Client: The target is the uncharacterized protein MJ1213 from Methanocaldococcus jannaschii: MKDRKILNEILSNTINELNLNDKKANIKIKIKPLKRKIASISLTNKTIYINKNILPYLSDEEIRFILAHELLHLKYGKYHINEFEEELLFLFPNKEAILINLINKLHQKK

The starting antibody Fv, numbered sequentially along its heavy (HC) and light (LC) chains, is: VH: EVQLVQSGAEVKKPGESLKISCKGSGYTFTNYATGWVRQMPGKGLEWMGIIYPRNSNTRYSPSFQGQVTISADKSITTAYLQWSSLKASDTAMYYCARIDLLLDYISYHWGQGTLVTVSS VL: DIVMTQTPLSSPVTLGQPASISCRSSQSLLDGAEKNQLYWLQQRPGQPPRLLIYEASNRFSGVPDRFSGSGAGTDFTLKISRVEAEDVGVYYCMQLLEFPDTFGGGTKVEIK

A model of the two together, with the target as the first chain:
Amino acid sequence: MKDRKILNEILSNTINELNLNDKKANIKIKIKPLKRKIASISLTNKTIYINKNILPYLSDEEIRFILAHELLHLKYGKYHINEFEEELLFLFPNKEAILINLINKLHQKK
Amino acid sequence: EVQLVQSGAEVKKPGESLKISCKGSGYTFTNYATGWVRQMPGKGLEWMGIIYPRNSNTRYSPSFQGQVTISADKSITTAYLQWSSLKASDTAMYYCARIDLLLDYISYHWGQGTLVTVSS
Amino acid sequence: DIVMTQTPLSSPVTLGQPASISCRSSQSLLDGAEKNQLYWLQQRPGQPPRLLIYEASNRFSGVPDRFSGSGAGTDFTLKISRVEAEDVGVYYCMQLLEFPDTFGGGTKVEIK
């Protein structure tokens, strides 16, 4: 259930949650083999890269978390400043549980 | 503040067992991998392996597979490196590190090191 | 395993003069997100390593601007524009593209 249409729907909803609507038209998702990372953002290219090898195993909530995390870099830049972490925790009070699940999926290379 | 505090220096004889520790604080221990790095006297850094404390999943460098055991006790936020039978060639400085692996650049947060001396 | 080769092994430098350290990998370190997974570490005498440069060219927080990283693919360089007494130590490149993590052999920077 990880087709492009679903990814774009989650992206659009997440942009709305973060109040980034003025940047929506410029933000793309690319699916790439990243090996050790789950996702990455290029602020120059306005592109979020999602790890090809783990994407089929991610839930919609996990995808939403990943997209929110990367999109917050558009607000706050490269670093995890206090405002970044506070907004992420506000949106995802279960952040620690989500991170644990992502770590487990990263290491399920079967 | 992220801190990794390692157990103190050890002086051992060949054939003895040893378990050294690395206690993490200032972060949620089960959300991060903890790795071990060896530095032999006058030599460079060697990655030994990594543990994910949530599920105790470990991965070793091929050079260290079967030579050491990496473990963790998440109830006390502590990772361990242990030998069942030390050799003189195990004389080295051993560092633990918290490794951030998920979404941003990868970084190591290093412990202070544990010097292990094995001599007959 | 990705092999990392550093040159020189030793770089004695007059205080205030530049130093340049080269690192070559056995395969490209460029990931699918167009980032080079090459990291530079500094180890001062008697201390654990610390991060200087992440993803080839980005200075870590608190690292002086006399440190700069460059390169891509398989060839990378760390430069210190004006070596200070506190810069004495061993510098390592490290790849974090894929397991196992691997380090260069190190370059000792010292004041001559």

Consultant: All structures and binding outcomes here are computed predictions, not measurements.

Client: Should I expect HC N31I + HC D104N + LC E98W to leave binding intact, or change it?

Consultant: Change it, much for the worse, by prediction. Originally, HC N31 rests against target L99, HC D104 hydrogen-bonds to target H73 and H80, and LC E98 forms a salt bridge with target K35. The mutant cannot be placed reliably, so its contacts are unknown. Losing two acidic groups may hurt, but no single mutation can be blamed.

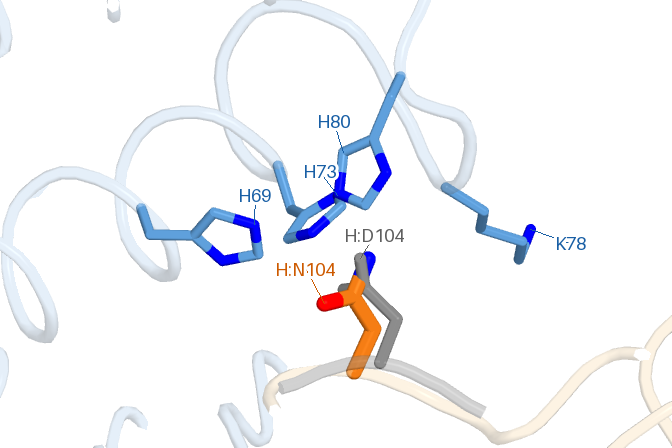
HC D104N near target H69, H73, K78 and H80, with the old side chain gray, the new one orange and target residues blue. These views use one predicted model apiece and draw its polar contacts as dashes; the description keeps to bonds found in a majority of the models.

Client: Is the HC N31Y + HC L102G + HC L103K mutant a stronger binder?

Consultant: No, it is predicted to be far weaker. In the starting design, HC L102 pairs its backbone with target I38 and touches target I103, while HC L103 nestles against target I38, A39, I66 and H69. No dependable binding geometry emerges afterward. Removing one leucine and putting a charge in place of the other plausibly spoils this hydrophobic patch, though HC N31Y may contribute.

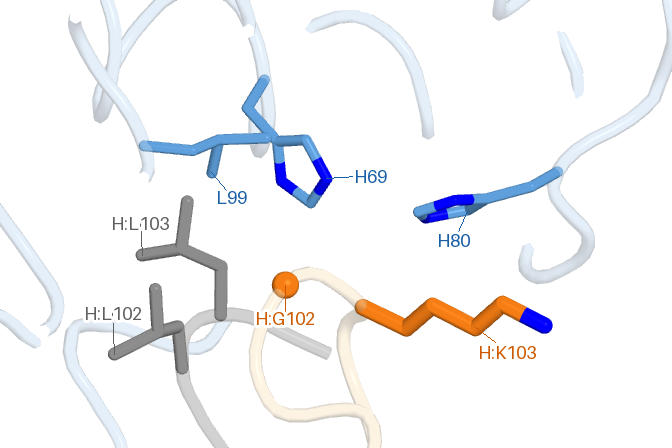
HC L103K and HC L102G with target H69, H80 and L99, the old binder overlaid on the new pose.

Client: Does LC G32A improve affinity?

Consultant: No, predicted affinity is steady. The glycine only grazes the target, whereas alanine's methyl group settles against target K32 and P33. HC N31 also gains a hydrogen bond to target E96. These additions bring no clear benefit, so the starting design remains the current lead.

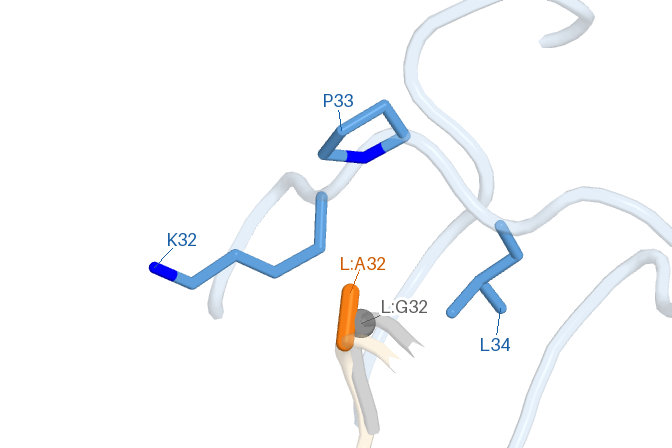
LC G32A beside target K32, P33 and L34.

Client: Does HC L102V make it bind better?

Consultant: No, modelled binding stays about the same. Valine keeps the backbone hydrogen bond and the packing with target I38, while trading target I103 for R36 and L106. A shorter hydrophobic side chain apparently suffices in this CDR-H3 position, but it is not adopted.

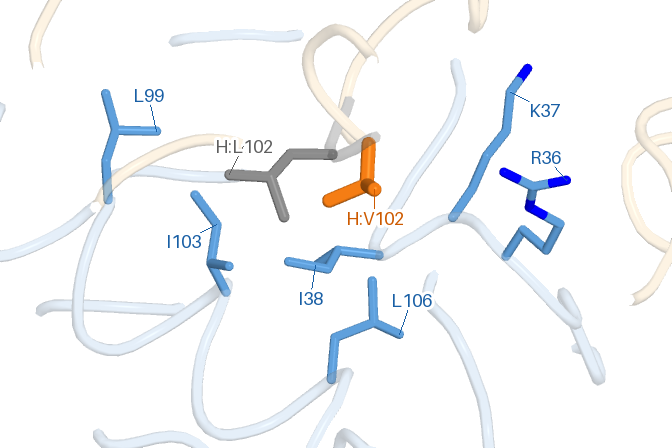
HC L102V among target R36, I38, I103 and L106.

Client: Will LC A33Y leave binding intact, or change it?

Consultant: Change it, with a large predicted loss. This CDR-L1 alanine sits against target Y49, and with tyrosine there the model finds no convincing arrangement. I infer that a large ring does not fit without disturbing the interface.

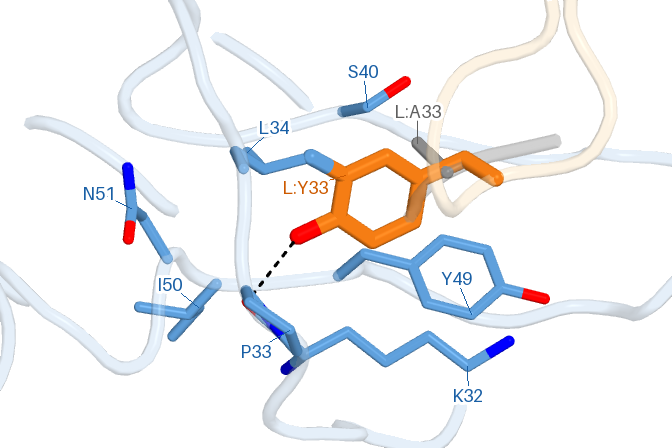
LC A33Y with target K32, L34, S40, Y49 and N51.

Client: Is HC N31M + HC Y52L + HC R54W a stronger binder?

Consultant: No, it is expected to bind about as well. Methionine keeps the contact with target L99 and adds E96. Leucine still touches target H107, but loses tyrosine's hydrogen bond to it and the packing against target I103. Tryptophan gives up arginine's contact with target I100, covers target I103 and hydrogen-bonds to target N104. Gains and losses may cancel, and none of these mutations is kept.

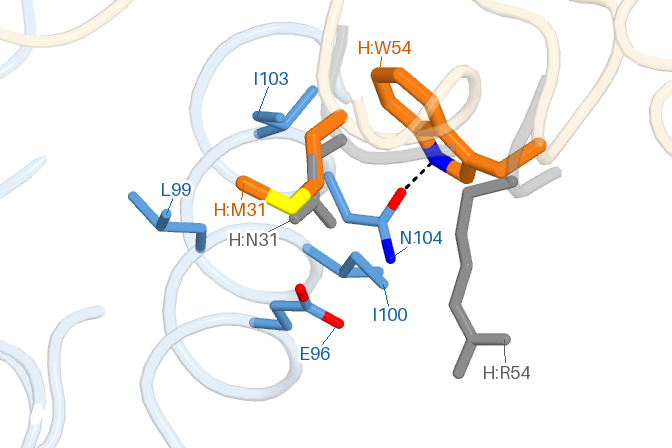
HC N31M and HC R54W along target E96, L99, I100, I103 and N104.

Client: Can you tell me whether HC N57K improves affinity?

Consultant: No, predicted affinity probably drops. This CDR-H2 asparagine has no stable partner in the current lead, while lysine reaches the backbone of target K110. HC Y52 engages that residue too, but HC T28 loses its hydrogen bond to target E96, and HC L103 leaves target I66. The new contacts may come at the expense of existing ones.

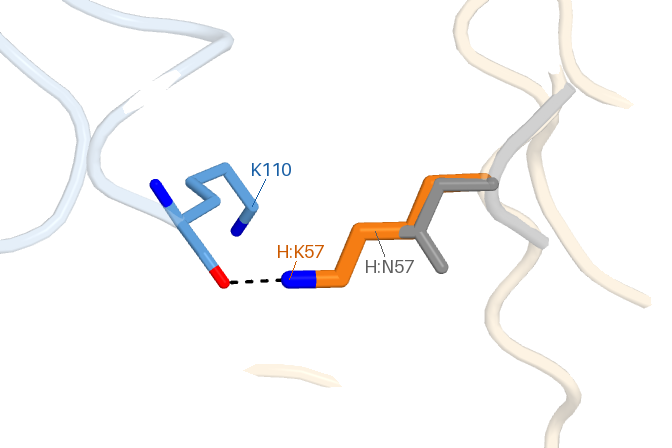
HC N57K with target K110, the old binder overlaid on the new pose.

Client: Does LC D31Q make it bind better?

Consultant: No, it binds far worse in the prediction. The CDR-L1 aspartate only brushes target K37, yet the glutamine mutant has no trustworthy bound structure. So light a contact hardly explains the loss, though the negative charge may matter near the target's basic K35, R36 and K37.

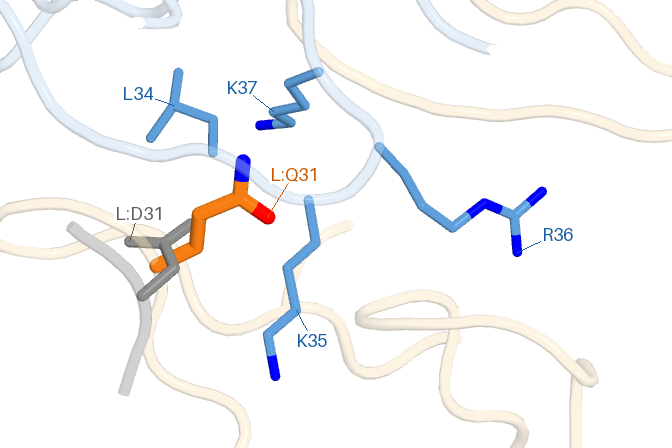
LC D31Q beside target L34, K35, R36 and K37.

Client: Should I expect HC R54G + HC L102F + LC F99Y to change binding?

Consultant: Yes, for the better, by prediction, and this mutant becomes the current lead. Glycine surrenders most of arginine's contact with target I100. HC F102 retains the backbone bond to target I38 and the packing with I38 and I103, and also reaches target L106. LC Y99 lies against target R36 as phenylalanine did. Fuller hydrophobic packing is a plausible cause, but the three effects are not separated.

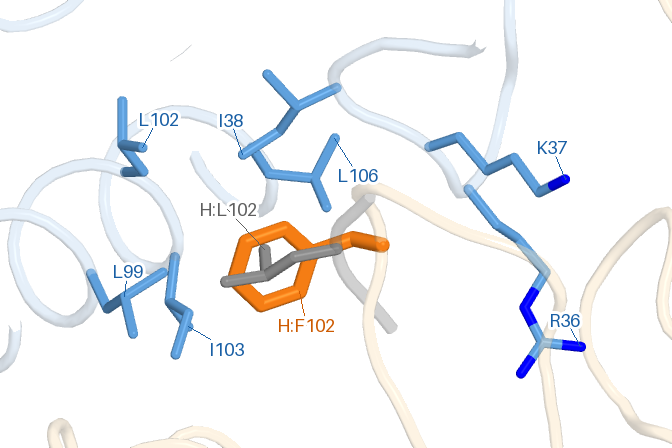
HC L102F among target I38, L99, L102, I103 and L106.

Client: Is the current lead a stronger binder with LC L96V?

Consultant: No, it is predicted to bind about as well. In CDR-L3, leucine's packing against target R36 gives way to a hydrogen bond from the valine backbone. HC F102 gains a backbone bond with target A39 and exchanges target L106 for target L102. The trade looks even, and leucine stays.

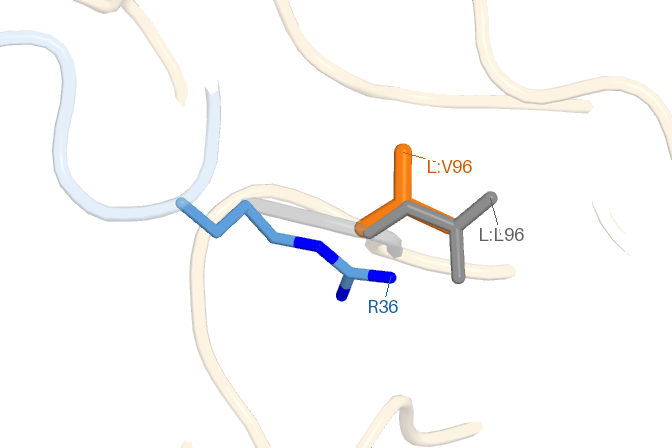
LC L96V next to target R36.

Client: Would LC A33W improve affinity?

Consultant: No, computed affinity drops sharply. Where alanine meets target Y49, tryptophan also spreads over target K32, L34, K37, A39, S40 and N51. However, HC F102 loses its backbone bond with target I38, and HC L103 loses its packing there. As with tyrosine, bulk seems unwelcome, here apparently gaining local contacts by displacing CDR-H3.

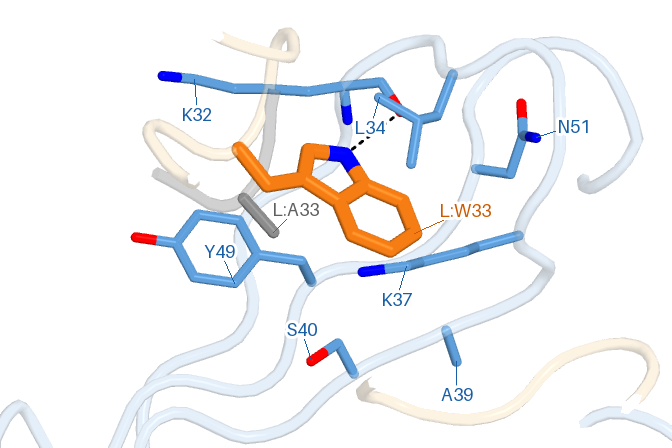
LC A33W among target K32, L34, K37, A39, S40, Y49 and N51.

Client: Does LC L97E make it bind better?

Consultant: Yes, predicted binding goes up, and the mutation joins the current lead. Leucine simply leans on target K35, while glutamate keeps that contact and adds a salt bridge. An acid probably suits this basic loop better. Contacts also shift elsewhere: LC F60 meets target Y79, and HC F102 leaves target L106.

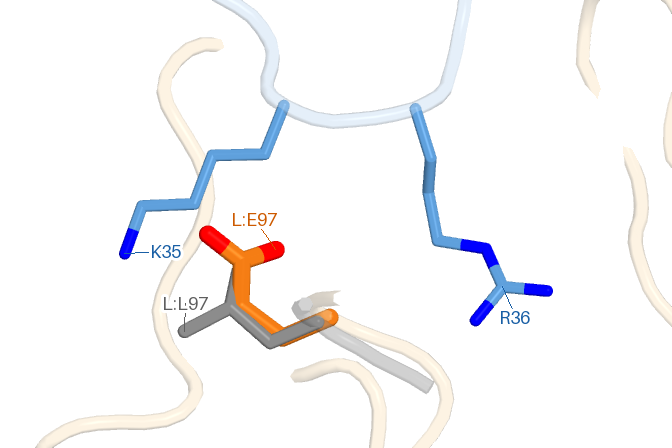
LC L97E beside target K35 and R36.

Client: Will HC G54R + HC S107T + LC E97L leave binding intact, or change it?

Consultant: Change it, and the prediction is far worse. Arginine regains its contact with target I100, and HC position 107 has no lasting partner as either serine or threonine. Leucine forfeits the salt bridge and only skims target K35 and R36. That lost charge pair likely contributes, given the LC L97E result, but the other mutations may share the blame. The current lead stands.

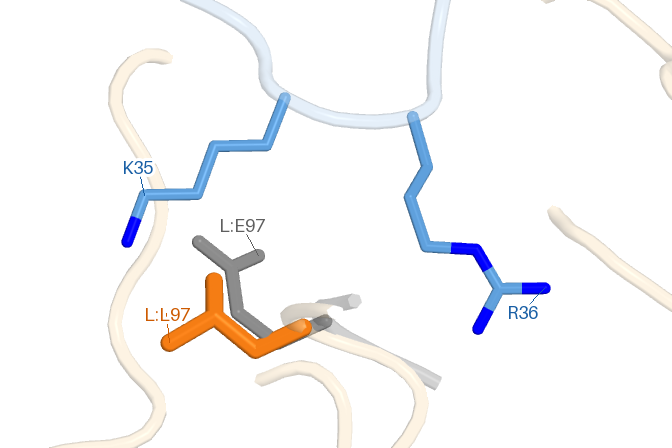
LC E97L beside target K35 and R36.

Client: Is the HC N31S mutant a stronger binder?

Consultant: Yes, it is predicted to be stronger, and it becomes the current lead. In CDR-H1, asparagine rests on target L99, whereas serine scarcely reaches target K95 and L99. HC T30 now packs against target E96 and LC Y54 against target Y79, while HC D104 and HC I106 each lose a contact with target K37. The smaller residue may let its neighbors settle, but the contacts give no clear explanation.

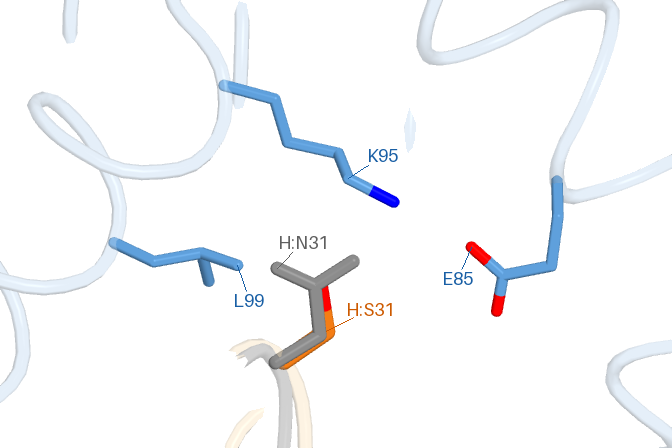
HC N31S near target E85, K95 and L99.

Client: Which design is best overall?

Consultant: The one carrying HC N31S + HC R54G + HC L102F + LC L97E + LC F99Y. It has a confidently modelled interface and is predicted to bind far better than the start: VH: EVQLVQSGAEVKKPGESLKISCKGSGYTFTSYATGWVRQMPGKGLEWMGIIYPGNSNTRYSPSFQGQVTISADKSITTAYLQWSSLKASDTAMYYCARIDLFLDYISYHWGQGTLVTVSS VL: DIVMTQTPLSSPVTLGQPASISCRSSQSLLDGAEKNQLYWLQQRPGQPPRLLIYEASNRFSGVPDRFSGSGAGTDFTLKISRVEAEDVGVYYCMQLEEYPDTFGGGTKVEIK

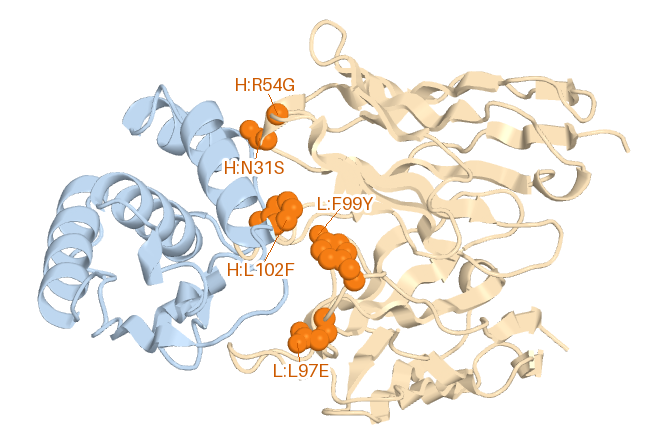
The final complex, with the target pale blue, the binder pale orange and side chains that differ from the start as orange spheres.

Client: What does this target want from a binder?

Consultant: The predictions favor a hydrophobic CDR-H3 tip. HC F102 pairs its backbone with target I38 and A39 and packs against target I103, while HC L103 covers target I38 and H69. Next to them, HC D104 forms a salt bridge with target K37.

They also favor acids facing the target's basic loop: LC E97 and LC E98 for target K35, LC D101 for target R36, and LC D31 for target K37. An aromatic ring at LC 99 rests on target R36. Along the target helix, HC Y52, N55 and N57 supply packing and hydrogen bonds. Serine is favored at HC 31, and glycine at HC 54 is supported only in combination.

The predictions argue against large aromatics at LC 33, neutralizing LC D31 and probably lysine at HC 57. Combined mutations also caution against stripping other acids or the hydrophobic tip. Extra contacts appear to be worth little if they cost CDR-H3 its hold on target I38.